The target is a DUF86 domain-containing protein from unclassified Planctomycetota, and the sequence used here may be a single domain of it. The binding site is helical and draws on two stretches of the chain, one near each terminus. The binder is a nanobody, numbered sequentially rather than by an antibody scheme. All structures and outcomes described here come from model predictions, and none from experiment.

Target sequence: MVNQEIITRLFSLLNQYLSELKAEQQITWDDFSKGVKFKRYIERTLQMAIEVCFDAGNHIISDEGWPEAKTNREIFVRLSEKRVISASLLEDLLQMSSFRNRVVHDYADINPEVVFGILRNHLKDFESYISEILKWIESQN

Starting nanobody: QVQLQESGGGLVQAGGSLRLSCAASGSIIEFNNPGWYRQAPGKQREFVAISLLFITHYAGSVKGRFTISRDNAKNTVYLQMNSLEPEDTAVYYCNVHKGRGAYWGQGTQVTVSA

Computed backbone of the complex, before any changes:
Amino acid sequence: MVNQEIITRLFSLLNQYLSELKAEQQITWDDFSKGVKFKRYIERTLQMAIEVCFDAGNHIISDEGWPEAKTNREIFVRLSEKRVISASLLEDLLQMSSFRNRVVHDYADINPEVVFGILRNHLKDFESYISEILKWIESQN
Amino acid sequence: QVQLQESGGGLVQAGGSLRLSCAASGSIIEFNNPGWYRQAPGKQREFVAISLLFITHYAGSVKGRFTISRDNAKNTVYLQMNSLEPEDTAVYYCNVHKGRGAYWGQGTQVTVSA
Repeated sequence: MVNQEIITRLFSLLNQYLSELKAEQQITWDDFSKGVKFKRYIERTLQMAIEVCFDAGNHIISDEGWPEAKTNREIFVRLSEKRVISASLLEDLLQMSSFRNRVVHDYADINPEVVFGILRNHLKDFESYISEILKWIESQN
Repeated sequence: QVQLQESGGGLVQAGGSLRLSCAASGSIIEFNNPGWYRQAPGKQREFVAISLLFITHYAGSVKGRFTISRDNAKNTVYLQMNSLEPEDTAVYYCNVHKGRGAYWGQGTQVTVSA
């Protein structure tokens, strides 16, 4: 049975990162591309949001007694297999997992257009993750 | 930092209603994702309700009967409890989240008599 105190704490943290990102969502490309500092702020905040999603997914998998995910990507696959999240959301979250892997690996900077595009167009993926999981939790009652 | 004080608890008959309040005070006050939890004697603390940025979430046992709300101008969060049952008897705690941690109030006793 899912520990709702842990999940709601993680989703509160995710919402804090979302609020920070949404505050910047309407930035113009010109302002975004002025220098590396703002890009790295957005990259790091996205990375932290994605990692909270991993943490929440792992807690659900553990509390339900399902087989442990061996990779971060497998966390989302397992949730979709168990119908905790929809197949369309899984597709978006696998792309987010790939983005996080690129941020974490110590080599060339990520293309600023990719970071900008995620900021502009993909923050709703995090909202869907929260809402689909909470709807699933409610269905277990 | 943040200090929370619950109020509005008391004794009520089954089927009745209560409204709990949680007032925040301190040098810097932010209601970040306020929630309510409860602990009955001899039981572990359990989740009741949380207000996230774009969604509210309730424990299955209280959904449809309880409503969380907030008044940012008063730095106060509320829990409206309707159709109370004896099983709702507990100490009710509010919290707010910041980072990976949370601030908790001292609790207010709610007792529902048959």

In the starting model, the binder's framework meets target Gln4, Glu5, Thr8 and Glu138. CDR1 and CDR3 lie along the target's N-terminal helix, and CDR2 reaches from there to the C-terminal helix. Each candidate is made from and compared with the template, the best design up to that point. Mutations are always in the binder.

The first candidate combines Asn33Phe in CDR1 with Leu52Tyr and Ile55Met in CDR2, and predicted binding is greatly reduced. No reliable pose emerges. In the template, Asn33 hydrogen-bonds to the backbone of target Ser12, Leu52 rests on target Phe11 and Asn15, and Ile55 on target Ser131 and Leu134. Bulkier or longer side chains may crowd these positions, but their effects cannot be separated.

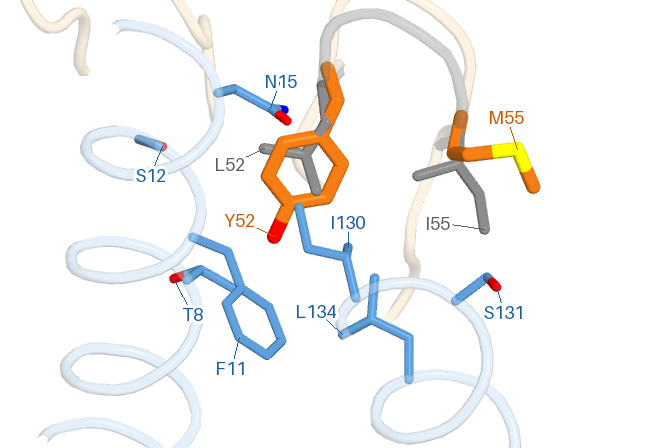
Leu52Tyr and Ile55Met overlaid on the template pose near target Phe11, Asn15 and Leu134, with old side chains gray, new ones orange and target residues blue. Only one of the repeated predictions is pictured each time, with dashes for its possible hydrogen bonds; a bond that most other predictions lack is treated as absent in the text.

Asn33Leu, Ile50Leu and Phe54Trp together are predicted to be strongly deleterious, again leaving the binder without a dependable placement. Leucine cannot make the side-chain hydrogen bond of Asn33. The two CDR2 mutations reshape residues that lie against the target, Ile50 at Thr8 and Phe54 at Glu127 and Ile130.

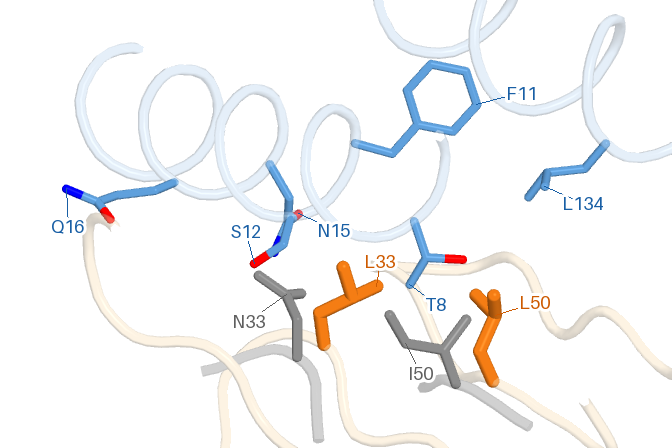
Asn33Leu and Ile50Leu beside target Thr8, Phe11 and Ser12.

With Asn33His alone, predicted affinity decreases sharply and the model settles on no pose. Histidine can form hydrogen bonds, so polarity is apparently not enough next to target Ser12. The size and geometry of the short amide probably matter, and this position alone could account for the two preceding results.

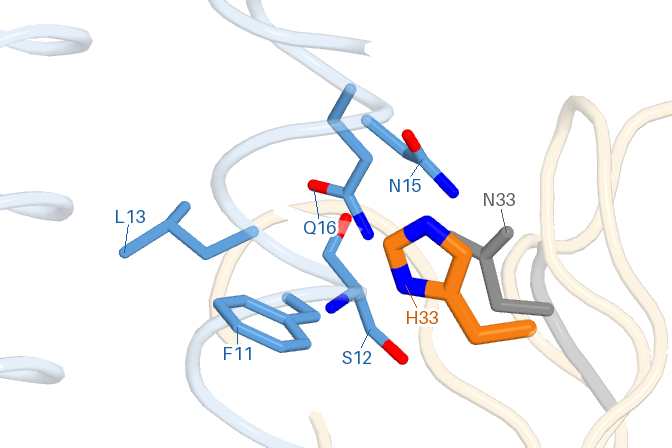
Asn33His overlaid on the template pose near target Ser12, Asn15 and Gln16.

The next candidate carries Asn32Gln and Asn33Tyr in CDR1 and Gly99Leu in CDR3. The modelled interface deteriorates markedly, and the binder adopts a different pose. Tyr33 now meets target Asn58 and His59. Leu99 gives up the glycine's backbone hydrogen bond to target Gln16 and lies against target Val2, Ile60, Asp63 and Glu64, while Gln32 has no consistent partner. The new contacts evidently do not make up for the original arrangement.

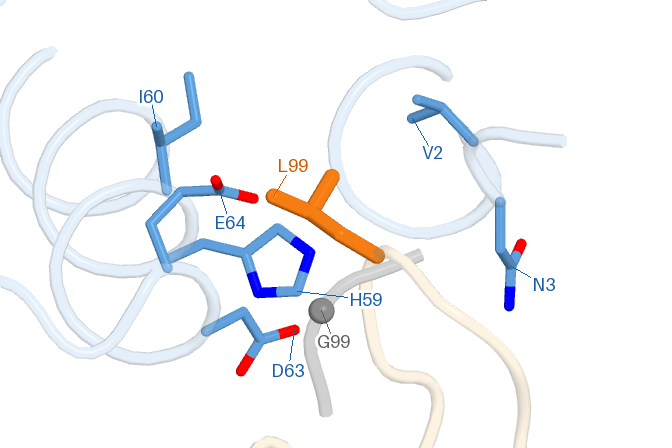
Gly99Leu near target Val2, Ile60, Asp63 and Glu64, with the template binder superposed on the candidate's pose.

Leu53Asp in CDR2, together with Lys98Arg and Arg100Leu in CDR3, improves predicted binding, and this candidate becomes the template. Leu100 keeps the arginine's contact with target Leu13, plausibly a better match for that nonpolar side chain. However, Asp53 only grazes target Asn15, Arg98 remains marginal at target Gln16, and binder His97 loses its backbone hydrogen bond to Gln16. The contacts do not clearly explain the gain.

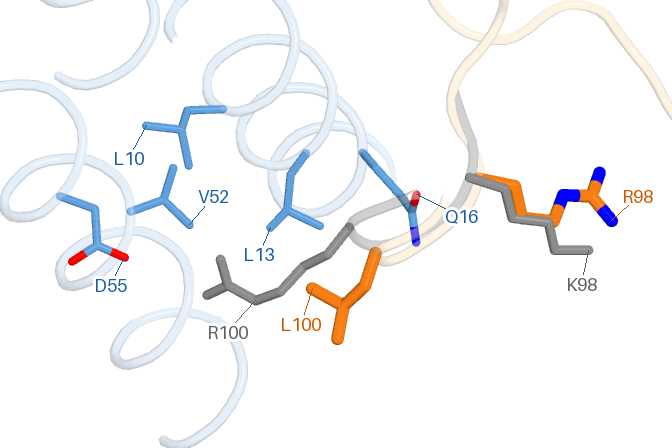
Arg100Leu and Lys98Arg near target Leu13 and Gln16.

Leu52Phe, tested on its own, is predicted to be beneficial and is carried forward. In the current template the leucine only brushes the target, whereas the phenylalanine sits against Phe11, Asn15 and Leu134. The larger ring probably fills a mostly hydrophobic space between the two helices. Binder His57 also gains contact with target Ile137, and binder Tyr58 a backbone hydrogen bond to target Glu138. Asn33 loses its bond to the Ser12 backbone, so that particular bond appears dispensable.

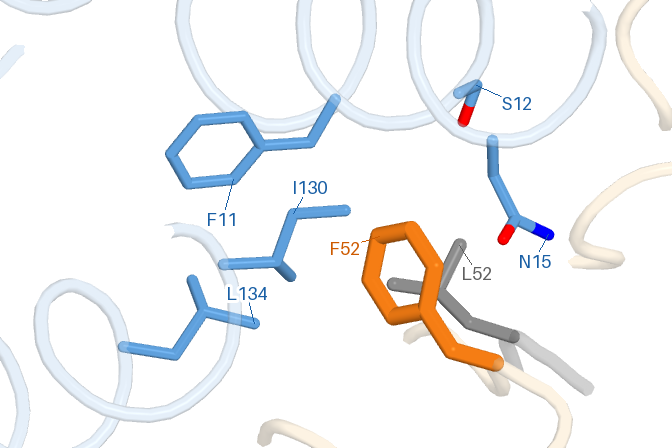
Leu52Phe among target Phe11, Asn15, Ile130 and Leu134.

When Pro34Val in CDR1 is combined with His97Gly and Ala102Ser in CDR3, the modelled interaction gets stronger, and all three enter the template. Gly97 gives up the histidine's packing on target Arg9 and Ser12. In exchange, Ser102 hydrogen-bonds to Arg9, binder Tyr37 packs against it, and binder Asn32 forms hydrogen bonds to target Asn15 and Ser19. Phe52 loses its contact with target Leu134, and His57 its contacts with target Glu138. Position 34 has no steady contact before or after. The loops may settle better along the N-terminal helix, though no single mutation can be credited.

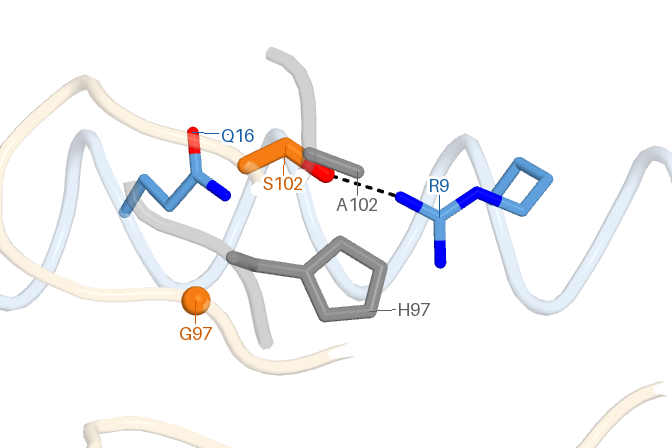
His97Gly and Ala102Ser near target Arg9 and Gln16, with the template binder superposed on the candidate's pose.

Tyr58Phe in CDR2, with Leu100Thr and Gly101Leu in CDR3, greatly reduces predicted binding. Phe58 makes a backbone hydrogen bond to target Glu138 and Thr100 reaches target Leu13, but Leu101 loses the glycine's backbone hydrogen bond to target Gln16. The bonds from binder Asn32 to target Ser19 and from binder Asn33 to target Asn15 also disappear. A side chain at 101 may disturb a loop shape that supports these polar contacts.

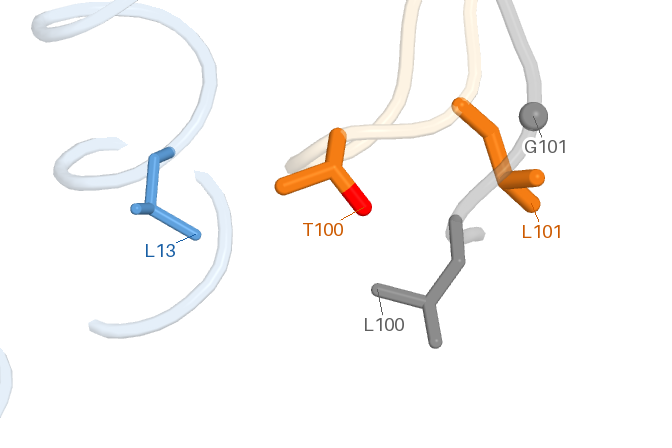
Leu100Thr and Gly101Leu near target Leu13, with the template binder superposed on the candidate's pose.

For Asn33Val, Phe52Glu and Leu100Ile, predicted affinity decreases steeply, with no credible pose. Valine cannot reproduce the hydrogen bonds that Asn33 now makes to target Ser12 and Asn15. Glutamate would put a charge where Phe52 meets target Phe11 and Ile130. Either could be costly, whereas Leu100 has little contact to lose.

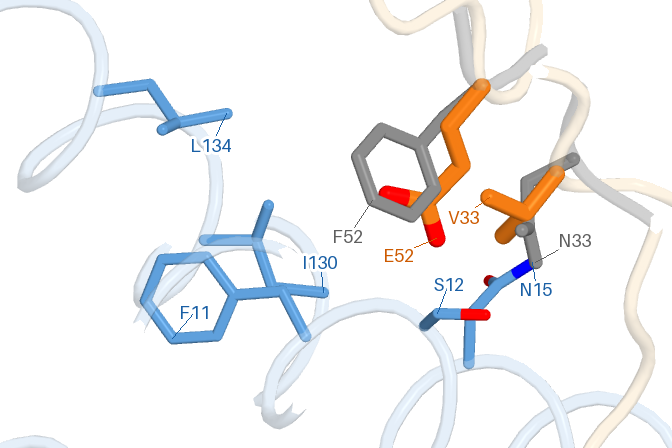
Phe52Glu and Asn33Val overlaid on the template pose near target Phe11, Ser12, Asn15 and Ile130.

The combination of Phe54Gly, Ile55Leu and Arg98Ala is predicted to be highly deleterious, and the binder's position becomes uncertain. Glycine removes the ring that covers target Glu127 and Ile130, and leucine moves the branch point of a side chain fitted against target Ser131, Leu134 and Lys135. Arg98 is peripheral, so a weakened hold on the C-terminal helix is the likelier cause.

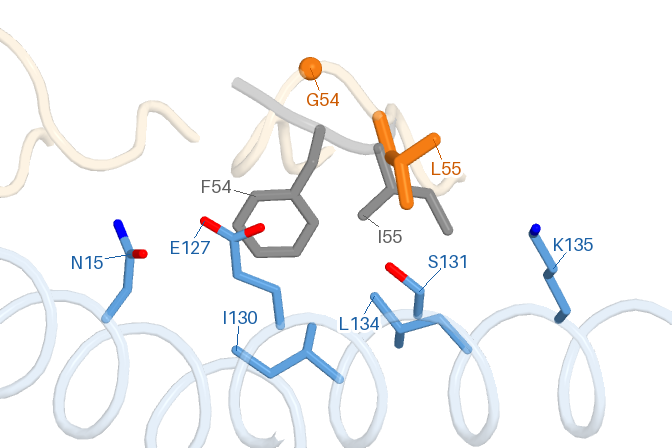
Ile55Leu and Phe54Gly overlaid on the template pose near target Glu127, Ile130, Ser131 and Leu134.

With Asp53Pro, Ile55Leu and Gly101Asp, the modelled interaction gets weaker and the pose shifts. Leu55 keeps target Ser131 but loses Leu134 and Lys135, which suggests that isoleucine's shape fits better. Pro53 only skims target Asn15, and Asp101 loses the bond to target Gln16. Binder Asn32 trades target Ser19 for Ser12, while Asn33 loses its packing on Ser12 and its bond to Asn15.

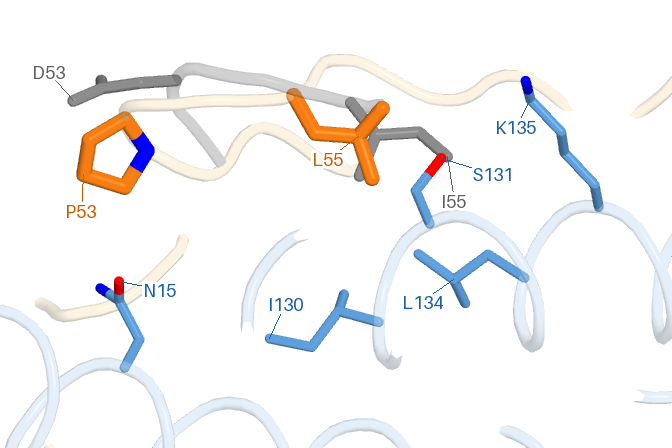
Ile55Leu and Asp53Pro near target Asn15, Ser131, Leu134 and Lys135.

The single CDR3 mutation Asn95Ala reduces predicted binding. Alanine cannot keep the asparagine's hydrogen bond to target Arg9, and the bond from binder Ser102 to that arginine goes as well. Asn95 may therefore hold Arg9 where both partners can reach it. Renewed contact between Phe52 and target Leu134 does not compensate.

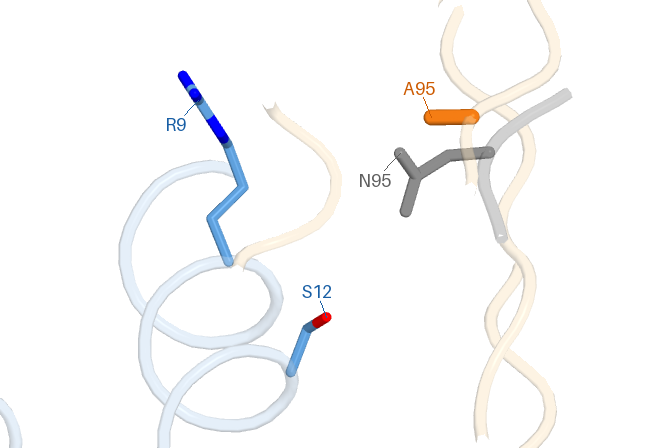
Asn95Ala beside target Arg9 and Ser12.

Asn33Gln, Tyr58Ser and Gly101Asp make the modelled interface deteriorate severely. The pose shifts, and Gln33 lies against target Thr8 instead of bonding to Ser12 and Asn15. Glutamine has the same amide on a longer arm, which again suggests that reach matters here. Asp101 also loses target Gln16 and Ser58 scarcely meets target Glu138, so the loss cannot be assigned to position 33 alone.

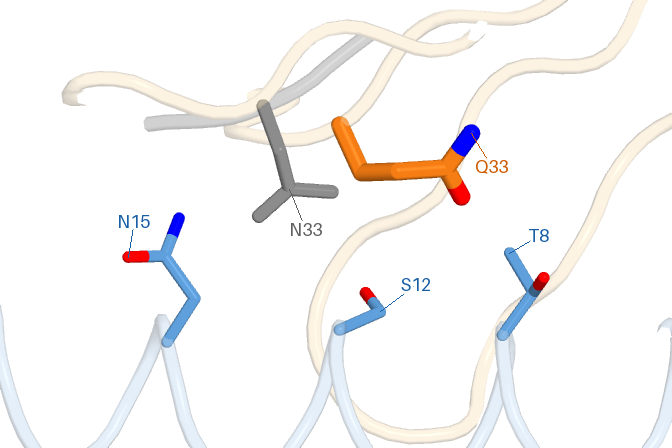
Asn33Gln near target Thr8, Ser12 and Asn15.

Predicted affinity decreases for the candidate with Asn32Gly, Leu100Arg and Gly101Asp. Gly32 retains the backbone hydrogen bond to target Asn15 but has no side chain to offer target Ser19. Arg100 returns to target Leu13, and Asp101 once more lacks the bond to Gln16. Binder Asn33 loses its bond to Asn15, and framework Tyr37 and Phe47 lose their packing on target Arg9 and Thr8, respectively, suggesting a looser fit along this helix.

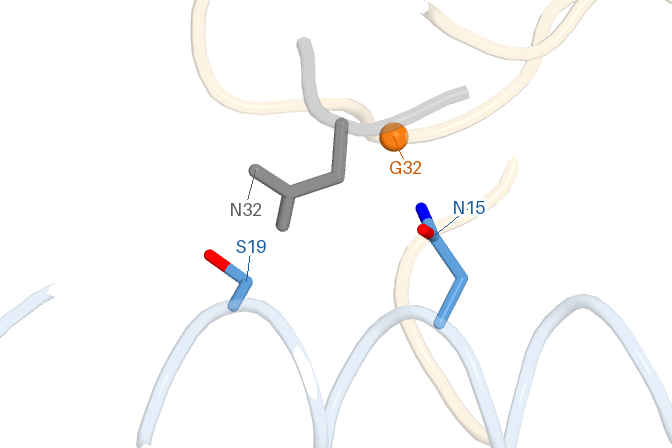
Asn32Gly beside target Asn15 and Ser19.

Ile55Gln by itself is predicted to be strongly deleterious, and no trustworthy pose remains. The isoleucine lies against target Ser131, Leu134 and Lys135. A flexible, polar glutamine is probably a poor substitute for a compact hydrocarbon on this patch.

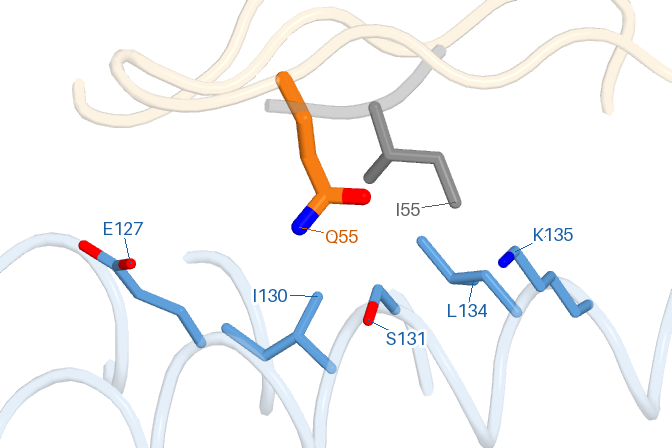
Ile55Gln near target Ser131, Leu134 and Lys135.

Asn32Gln, Phe54Lys and Gly99Val leave the modelled interaction far weaker, without a well-defined complex. Glutamine lengthens the side chain that bonds to target Ser19, and valine adds bulk near target Gln16 and Glu20. Lysine might pair with target Glu127, but it removes the aromatic cover from Ile130. Which change dominates is unresolved.

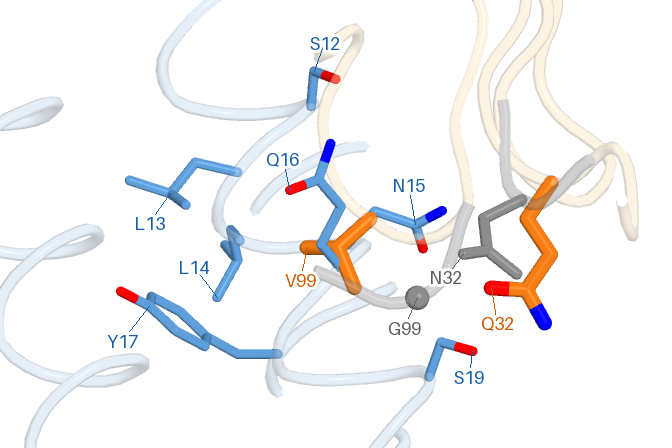
Gly99Val and Asn32Gln overlaid on the template pose near target Asn15, Gln16 and Ser19.

With Phe52Ile, Asn95Lys and Gly101Ile, predicted binding is greatly reduced and the binder cannot be placed reliably. Isoleucine lacks the ring that reaches target Phe11, Asn15 and Ile130. Lysine would bring a positive charge next to target Arg9, and Ile101 replaces the glycine bonded to target Gln16. All three could contribute.

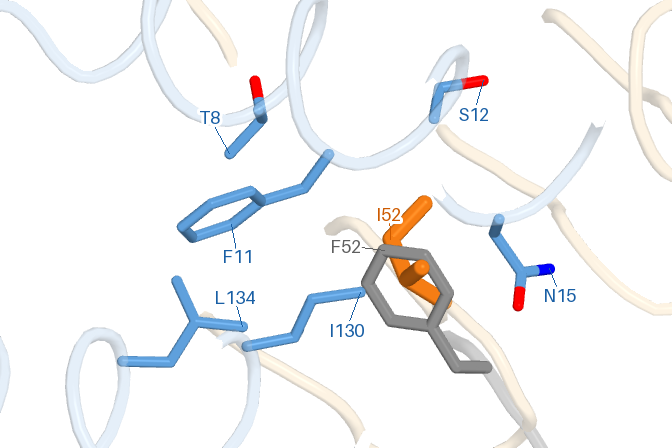
Phe52Ile overlaid on the template pose near target Phe11, Asn15 and Ile130.

The best design overall carries Pro34Val, Leu52Phe, Leu53Asp, His97Gly, Lys98Arg, Arg100Leu and Ala102Ser. Its predicted binding is greatly improved over the starting nanobody, and its interface is modelled with confidence.

Final nanobody: QVQLQESGGGLVQAGGSLRLSCAASGSIIEFNNVGWYRQAPGKQREFVAISFDFITHYAGSVKGRFTISRDNAKNTVYLQMNSLEPEDTAVYYCNVGRGLGSYWGQGTQVTVSA

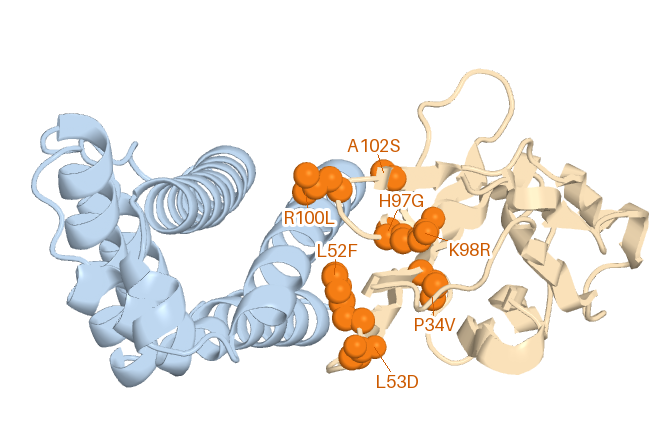
The final complex, with the target pale blue, the binder pale orange and side chains that differ from the start shown as orange spheres.

Along the target's N-terminal helix, the predictions favor short polar side chains on the binder: Asn33 for Ser12 and Asn15, Asn32 for Ser19, and Asn95 with Ser102 for Arg9. Toward the C-terminal helix they favor well-fitted hydrophobic ones: Phe52 against Phe11 and Ile130, Phe54 over Ile130 and Glu127, and Ile55 against Leu134. Single mutations support the choices at 33, 52, 55 and 95, while the others rest on combined changes and contacts. Glycine appears to suit position 101, whose backbone bonds to target Gln16, although it is never varied alone.

The binder's framework completes the modelled interface, with Tyr37 and Phe47 around target Thr8 and salt bridges from Arg45 to target Glu5 and from Lys63 to target Glu138. These positions are untested. The predictions argue against replacing Asn33, placing a polar side chain at 55 or removing the hydrogen-bonding group at 95. More tentatively, they disfavor losing the rings at 52 and 54, adding bulk at 99 or 101, and adding positive charge beside target Arg9.